A glutamine on one strand of the target lay at the center of this site, with the starting nanobody's CDR1, CDR2 and framework all converging on it. The target was a HicB family antitoxin from a type II toxin-antitoxin system of Peptoniphilaceae. Every structure and outcome here was computed, and each verdict came from a score for the predicted interface rather than from an experiment.

Target sequence: MAISQDVKAYPIYLKKIDGFYAVWNDSIPIATQGKTLEEALYMAKDAIELMAYDAFCNGEKIIDPDENVETEDDYDFKNFVVCDLYRYVRLDNENKVKKNCTIPESLAKAAENRGINFSKVLTYALEKEMEMV

Starting nanobody, numbered sequentially along the chain: QVQLQESGGGLVQAGGSLRLSCAASGTDLRNDVTGWYRQAPGKERELVASINNHRRALYADSVKGRFTISRDNAKNTVYLQMNSLKPEDTAVYYCAVMEVRPKKKKKFKIYWGQGTQVTVSS

A model of the two together, with the target as the first chain:
Amino acid sequence: MAISQDVKAYPIYLKKIDGFYAVWNDSIPIATQGKTLEEALYMAKDAIELMAYDAFCNGEKIIDPDENVETEDDYDFKNFVVCDLYRYVRLDNENKVKKNCTIPESLAKAAENRGINFSKVLTYALEKEMEMV
Amino acid sequence: QVQLQESGGGLVQAGGSLRLSCAASGTDLRNDVTGWYRQAPGKERELVASINNHRRALYADSVKGRFTISRDNAKNTVYLQMNSLKPEDTAVYYCAVMEVRPKKKKKFKIYWGQGTQVTVSS
């Protein structure tokens, strides 16, 4: 797929506390930390990519970066991390199984005529039913 | 009000094991970054292990392969399993929590437990 990489830069705030770096952003649901600046930046990228995966699984729009986001808290650095927003979606898609099921014939025909992806719809419905998202 | 209660410290011989627990109230640890830190006399406090809200764990190099951090969501508790303990692991161990911050007025804060002593004898 030509858009298998949706790459965006997200702002983050970092503060050094007692020999580690705390990382947060007040506009997206991430927080993390690292022993070094490099580790903290890597963990921030990972947390945002997981946030994107969670949004995808819930059928929700991935929260876009806001370059102008501010924080009310003291910080030592404002930095940007480059994130591959579909990284975990691609990794998950490598681990698929087949399941046989029966649905009403007229519904199946209508869905086929509309080009609906049965596997995708079923996957989302199951994730919702399991409250995973 | 976030409150943290550590337990499981004590005296153990080198090569032994301990399991530290950090039970939390006032926050849901599924939405937090939780870590274990330690401070030996005369040294700066250092990160030992942490687990974020996606269960990604980090470890200090000195404890990799020997220590394991985990979270029990039902008990709202984070654990540090410490195996193959060495005298240099002797320290006061602290649990700490950083809450995930949605857009809402909150001061950045790390909540600390009171600490639990781990002593490893030769």

That glutamine, Q33, formed hydrogen bonds with binder Y37 and S50. To one side, CDR3 covered the target's nonpolar I17, F20, A22 and W24 and reached its acidic loop residues D26 and D73. To the other, CDR2 lay along helical target residues from E39 to L50. Each mutant was made from the best design so far, the parent sequence, and compared with it.

The first mutant, F to V at position 108 in CDR3, was predicted to weaken binding. The phenylalanine had rested against target I17, A22, W24 and D73, with a backbone hydrogen bond to D73. The mutant could not be placed reliably on the target, perhaps because valine is too short to span that patch.

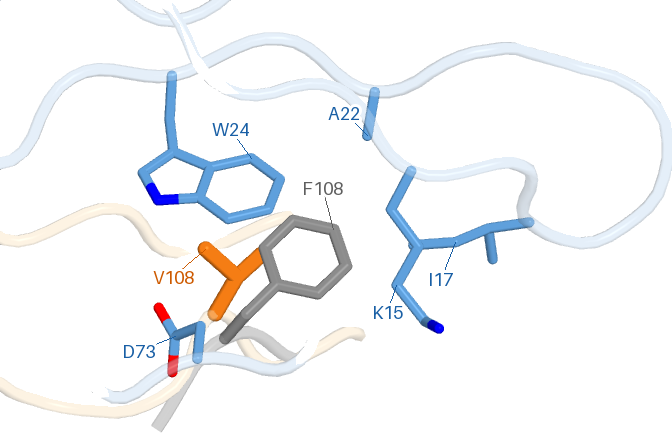
F to V at position 108, with the old side chain gray, the new one orange and target residues, including I17, A22, W24 and D73, blue. In every panel, a dashed line is a polar contact in that particular model; only those that persist from model to model count as bonds in the text.

Combining L to N at position 58, K to R at positions 103 and 106, and I to M at position 110 was computed to be unfavorable. Binder L58 had lain against target E39 and M43, and binder I110 against target I17 and F20. No dependable binding mode emerged. The arginines preserved charge, which cast suspicion on the two nonpolar positions, although no substitution was isolated.

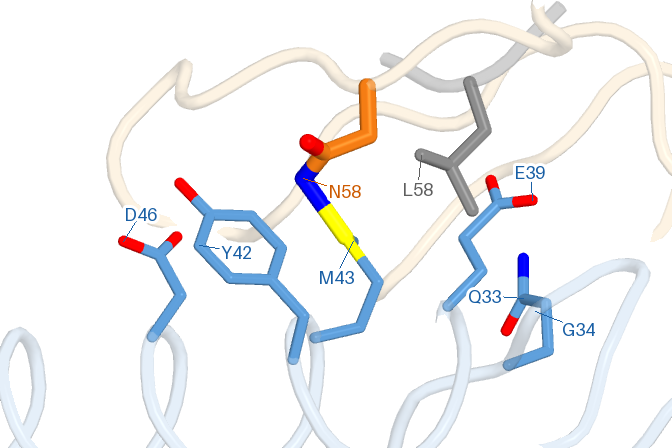
L to N at position 58, with target E39, Y42, M43 and D46.

M to N at position 98 in CDR3 was inferior by the score. The methionine had contacted target A22 and T32, and without it the docking became uncertain. A short, polar amide was probably a poor cover for those small strand residues.

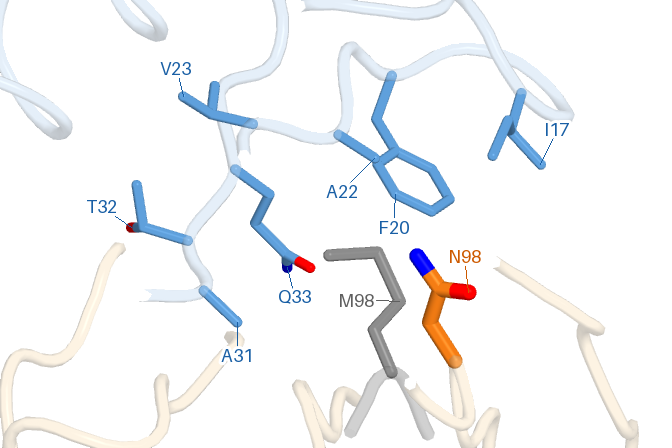
M to N at position 98, with target A22, A31, T32 and Q33.

A mutant carrying V to Y at position 33, T to I at position 34, G to K at position 35 and I to T at position 110 was predicted to destabilize the complex severely. In CDR1, V33 had sat against target A31, T32 and Q33, while the next two residues grazed Q33. The mutant found no convincing fit. Added bulk may have crowded the strand, and threonine would have offered target I17 and F20 less nonpolar surface.

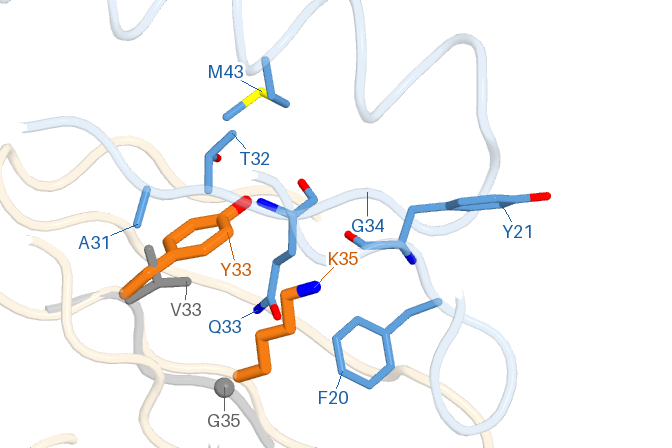
V to Y at position 33 and G to K at position 35, laid onto the earlier design's pose, with target A31, T32 and Q33.

G to H at position 35, H to N at position 54, P to N at position 102 and K to H at position 106 were together predicted to weaken binding. Binder H54, in CDR2, had leaned on target L50, while the others made only glancing contact. With the new arrangement unresolved, the loss could not be assigned.

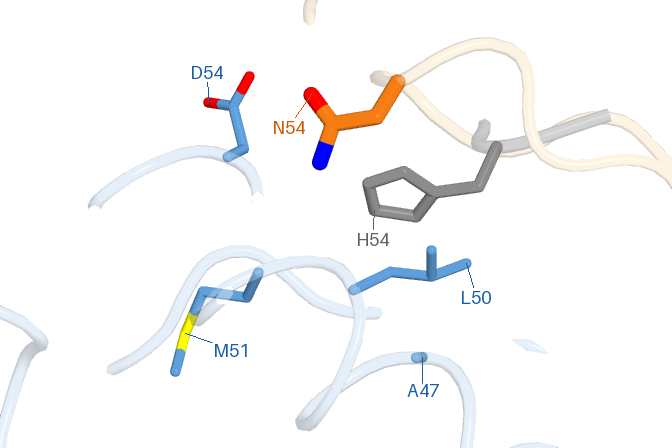
H to N at position 54, with target A47, L50, M51 and D54.

Combining R to K at position 30, V to T at position 33, N to T at position 52 and M to L at position 98 was computed to be favorable, and this mutant became the parent sequence. Threonine has nearly the shape of valine but carries a hydroxyl, and binder T33 stayed against target Q33 while gaining a hydrogen bond to the backbone of target A31. Binder L98 remained nonpolar, keeping target T32 and exchanging A22 for Q33. Position 30 stayed clear of the target, position 52 remained marginal, and binder F108 lost target I17. The new hydrogen bond was an attractive explanation, but the gain belonged to the set as a whole.

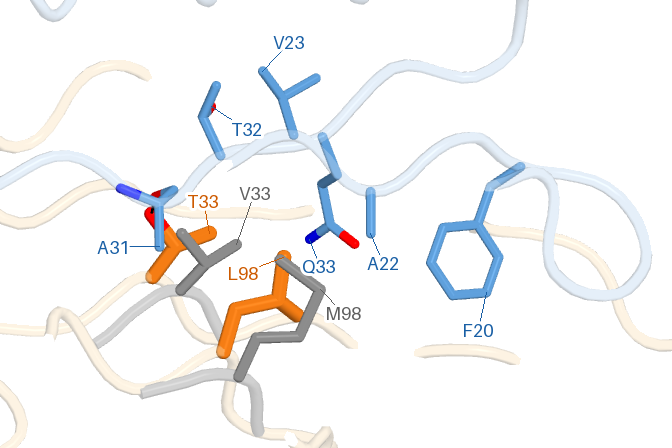
M to L at position 98 and V to T at position 33, with target A22, A31, T32 and Q33.

On this background, Y to Q at position 59, L to Y at position 98, R to Q at position 101 and F to I at position 108 gave a mutant far inferior by the score. Binder Y59 had made a backbone hydrogen bond with target K35, but no trustworthy complex remained for comparison. Tyrosine may have been too large beside target T32 and Q33, and isoleucine, like valine earlier, offered no ring to target W24.

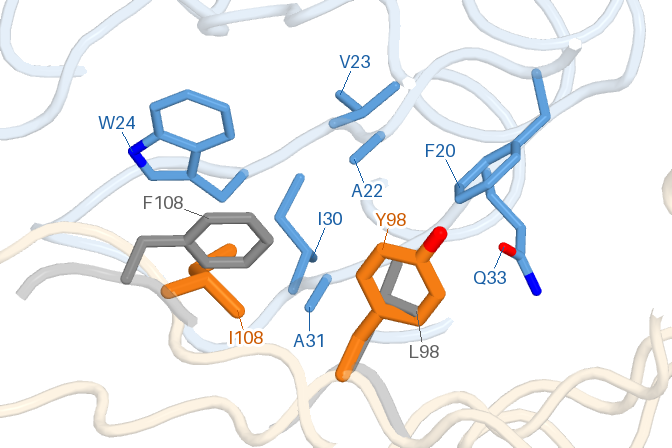
F to I at position 108 and L to Y at position 98, laid onto the earlier design's pose, with target A22, W24, A31 and Q33.

R to S at position 56, P to V at position 102, K to E at position 104 and K to R at position 107 were jointly predicted to weaken binding greatly. Binder R56 had formed a salt bridge with target D46, lain along L50 and hydrogen bonded to Y88, whereas serine managed only a hydrogen bond to D46. Binder V102 still met target P29, but E104 lost the backbone pairing with target D26, and R107 only skimmed target D73. Gains elsewhere, including a salt bridge from binder E46 to target K35, did not compensate. Removing positive charge near the target's aspartates was a plausible cost.

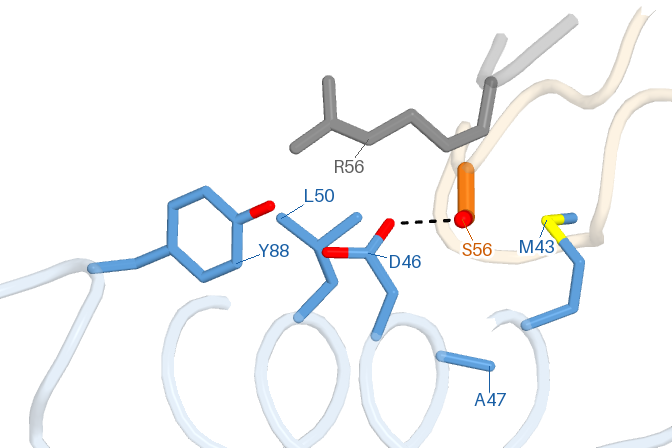
R to S at position 56, with target D46, L50 and Y88.

K to R at position 106, made alone, was computed to be unfavorable. Neither residue held a lasting contact with the target. Elsewhere, binder T33 slipped from target Q33, binder L58 left target E39, and binder Y59 lost its bond to target K35. The contacts did not explain how so conservative a change acted at that distance.

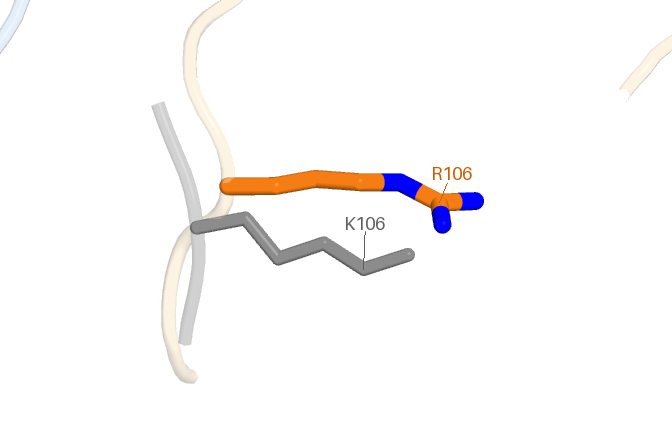
K to R at position 106, with no target residue near enough to be drawn.

A CDR3 mutant with E to M at position 99, K to D at position 103, K to S at position 104 and K to P at position 107 was predicted to destabilize the complex markedly. Binder K103 and K104 had both paired their backbones with that of target D26, and neither replacement did. Position 107 drew back from target D73, and position 99 lost its faint touch on target A31. Backbone bonds do not require lysine, so the likely causes were a reshaped loop and less attraction to this acidic region.

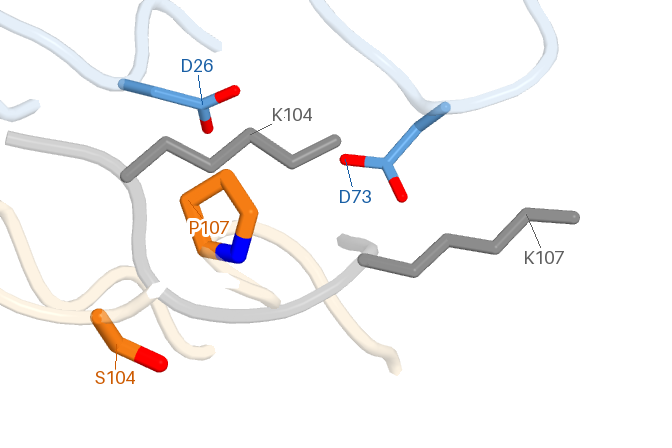
K to S at position 104 and K to P at position 107, with the old binder laid onto the new pose beside target D26 and D73.

H to F at position 54 was far inferior by the score. In the parent sequence, the histidine touched target L50 and hydrogen bonded to target D54. Phenylalanine met both and added target M51, but its ring could not make the bond. Binder T33 also lost target Q33, and binder Y59 its bond to target K35. Extra nonpolar contact apparently did not repay the polar interactions given up.

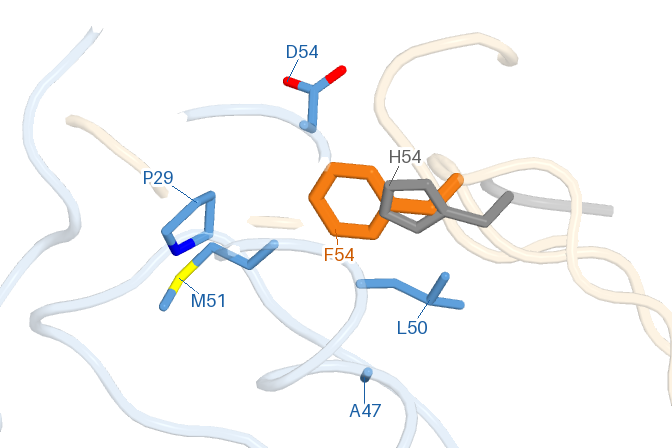
H to F at position 54, with target L50, M51 and D54.

I to R at position 110 was computed to be highly unfavorable. The isoleucine had nestled against target I17 and F20, and the mutant had no well-defined position on the target. Burying a long, charged side chain against those hydrophobic residues was presumably costly.

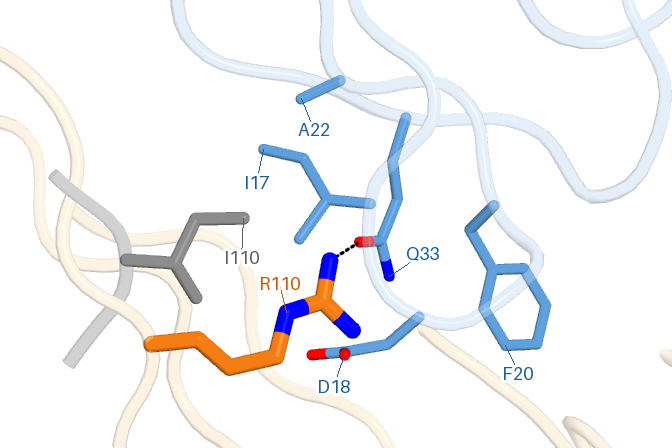
I to R at position 110, with target I17, D18 and F20.

With H to K at position 54, binding was predicted to weaken sharply. Lysine might have been expected to pair with target D54, the histidine's hydrogen bond partner, yet no credible complex was obtained. Taken with the phenylalanine result, this suggested a need for a compact ring that could also hydrogen bond.

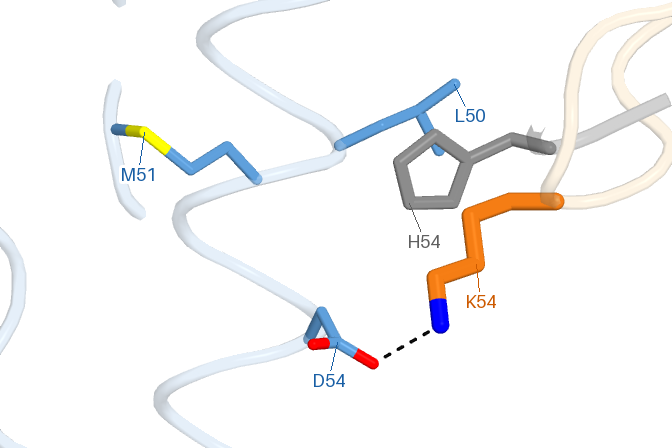
H to K at position 54, with target L50, M51 and D54.

S to Y at position 50, Y to E at position 59, L to S at position 98 and R to D at position 101 were together predicted to destabilize the complex greatly. Binder S50 and L98 had both contacted target Q33, so the mutant may have crowded that glutamine in one place and uncovered it in another. Its placement was too uncertain to check this.

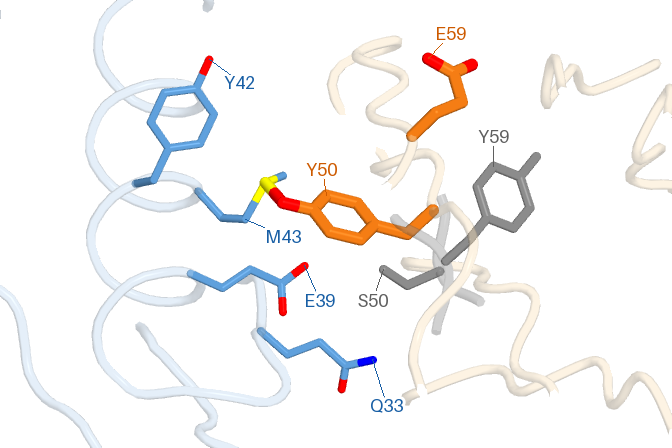
S to Y at position 50 and Y to E at position 59, with target Q33, E39, Y42 and M43.

R to D at position 101, made alone, was predicted to strengthen binding and was carried into the parent sequence. The arginine had formed a salt bridge with target D73 in the starting design, but by now only brushed target N25 and D26. Aspartate made no persistent contact. Elsewhere, framework R45 gained a salt bridge with target D18 and binder H54 reached target M51, while binder T33, F108 and I110 lost close contact with target Q33, D73 and F20, respectively. The benefit therefore seemed indirect, perhaps a small reseating of the nanobody. It also pointed to the other substitutions as the source of the previous mutant's loss.

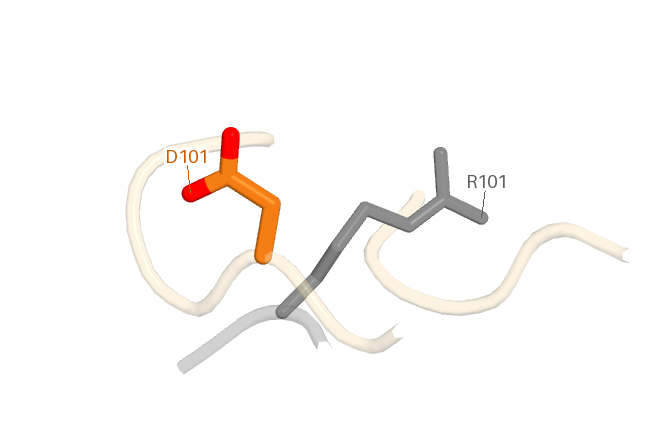
R to D at position 101, with no target residue near enough to be drawn.

I to L at position 110 was computed to be strongly unfavorable. Isoleucine had still been touching target I17, whereas the leucine mutant could not be docked with any certainty. The two are equal in size and similarly hydrophobic, so the branching probably mattered, either for the fit or for the local backbone.

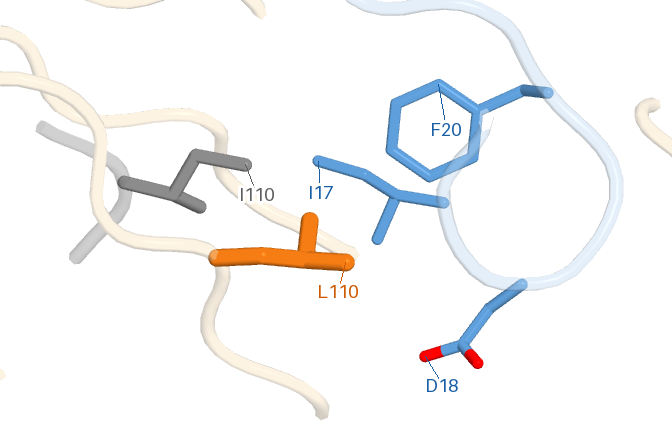
I to L at position 110, with target I17, D18 and F20.

L to N at position 58 in CDR2, now on its own, was inferior by the score. Asparagine kept the leucine's contacts with target E39 and M43 and added a hydrogen bond to E39. Binder T33 regained target Q33 and binder L47 met target G34, but binder Y59 lost its bond to target K35. An amide gives up bonds to water on entering an interface, so the new bond may have earned little, and leucine was probably the better neighbor for methionine.

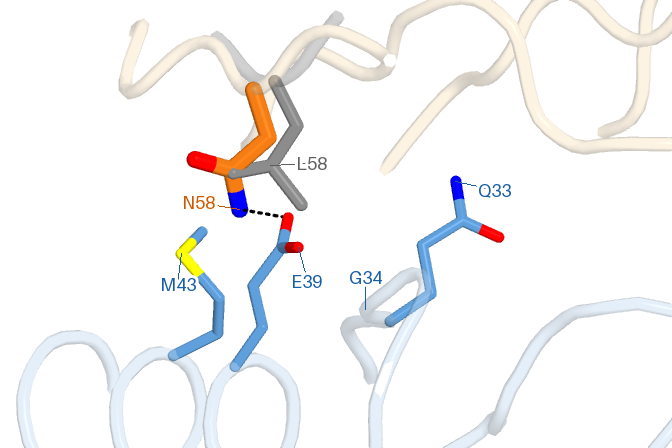
L to N at position 58, with target Q33, G34, E39 and M43.

The best design overall carried R to K at position 30, V to T at position 33, N to T at position 52, M to L at position 98 and R to D at position 101. It was far superior to the start by the score, and its interface was predicted with moderate confidence.

Final sequence: QVQLQESGGGLVQAGGSLRLSCAASGTDLKNDTTGWYRQAPGKERELVASITNHRRALYADSVKGRFTISRDNAKNTVYLQMNSLKPEDTAVYYCAVLEVDPKKKKKFKIYWGQGTQVTVSS

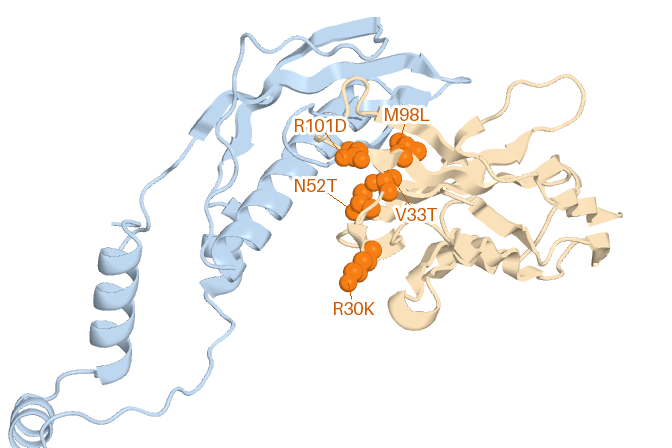
The whole final complex, with the target pale blue, the binder pale orange and the side chains that differ from the start as orange spheres.

Taken together, the predictions favored well-fitted hydrophobic side chains over the target's strands: phenylalanine at binder position 108 against A22 and W24, isoleucine at 110 against I17, and leucine at 98 against T32 and Q33. Around target Q33 they favored small residues at binder positions 33, 35 and 50, with T33 bonding to the target backbone, though that evidence came from combined substitutions. Along the helical side, they favored histidine at binder position 54 for target D54, arginine at 56 for target D46 and Y88, and leucine at 58 for target M43.

The predictions argued against shrinking F108, replacing I110 even with its isomer, exchanging H54 for a purely nonpolar ring or a flexible cation, and putting asparagine at 58 or 98. Mutants that lost the backbone bond between binder Y59 and target K35 also fared poorly, as did those that altered the CDR3 lysines near the target's acidic loops. Positive charge was not favored everywhere, however, since at position 101, on the fringe of the interface, aspartate was preferred to arginine.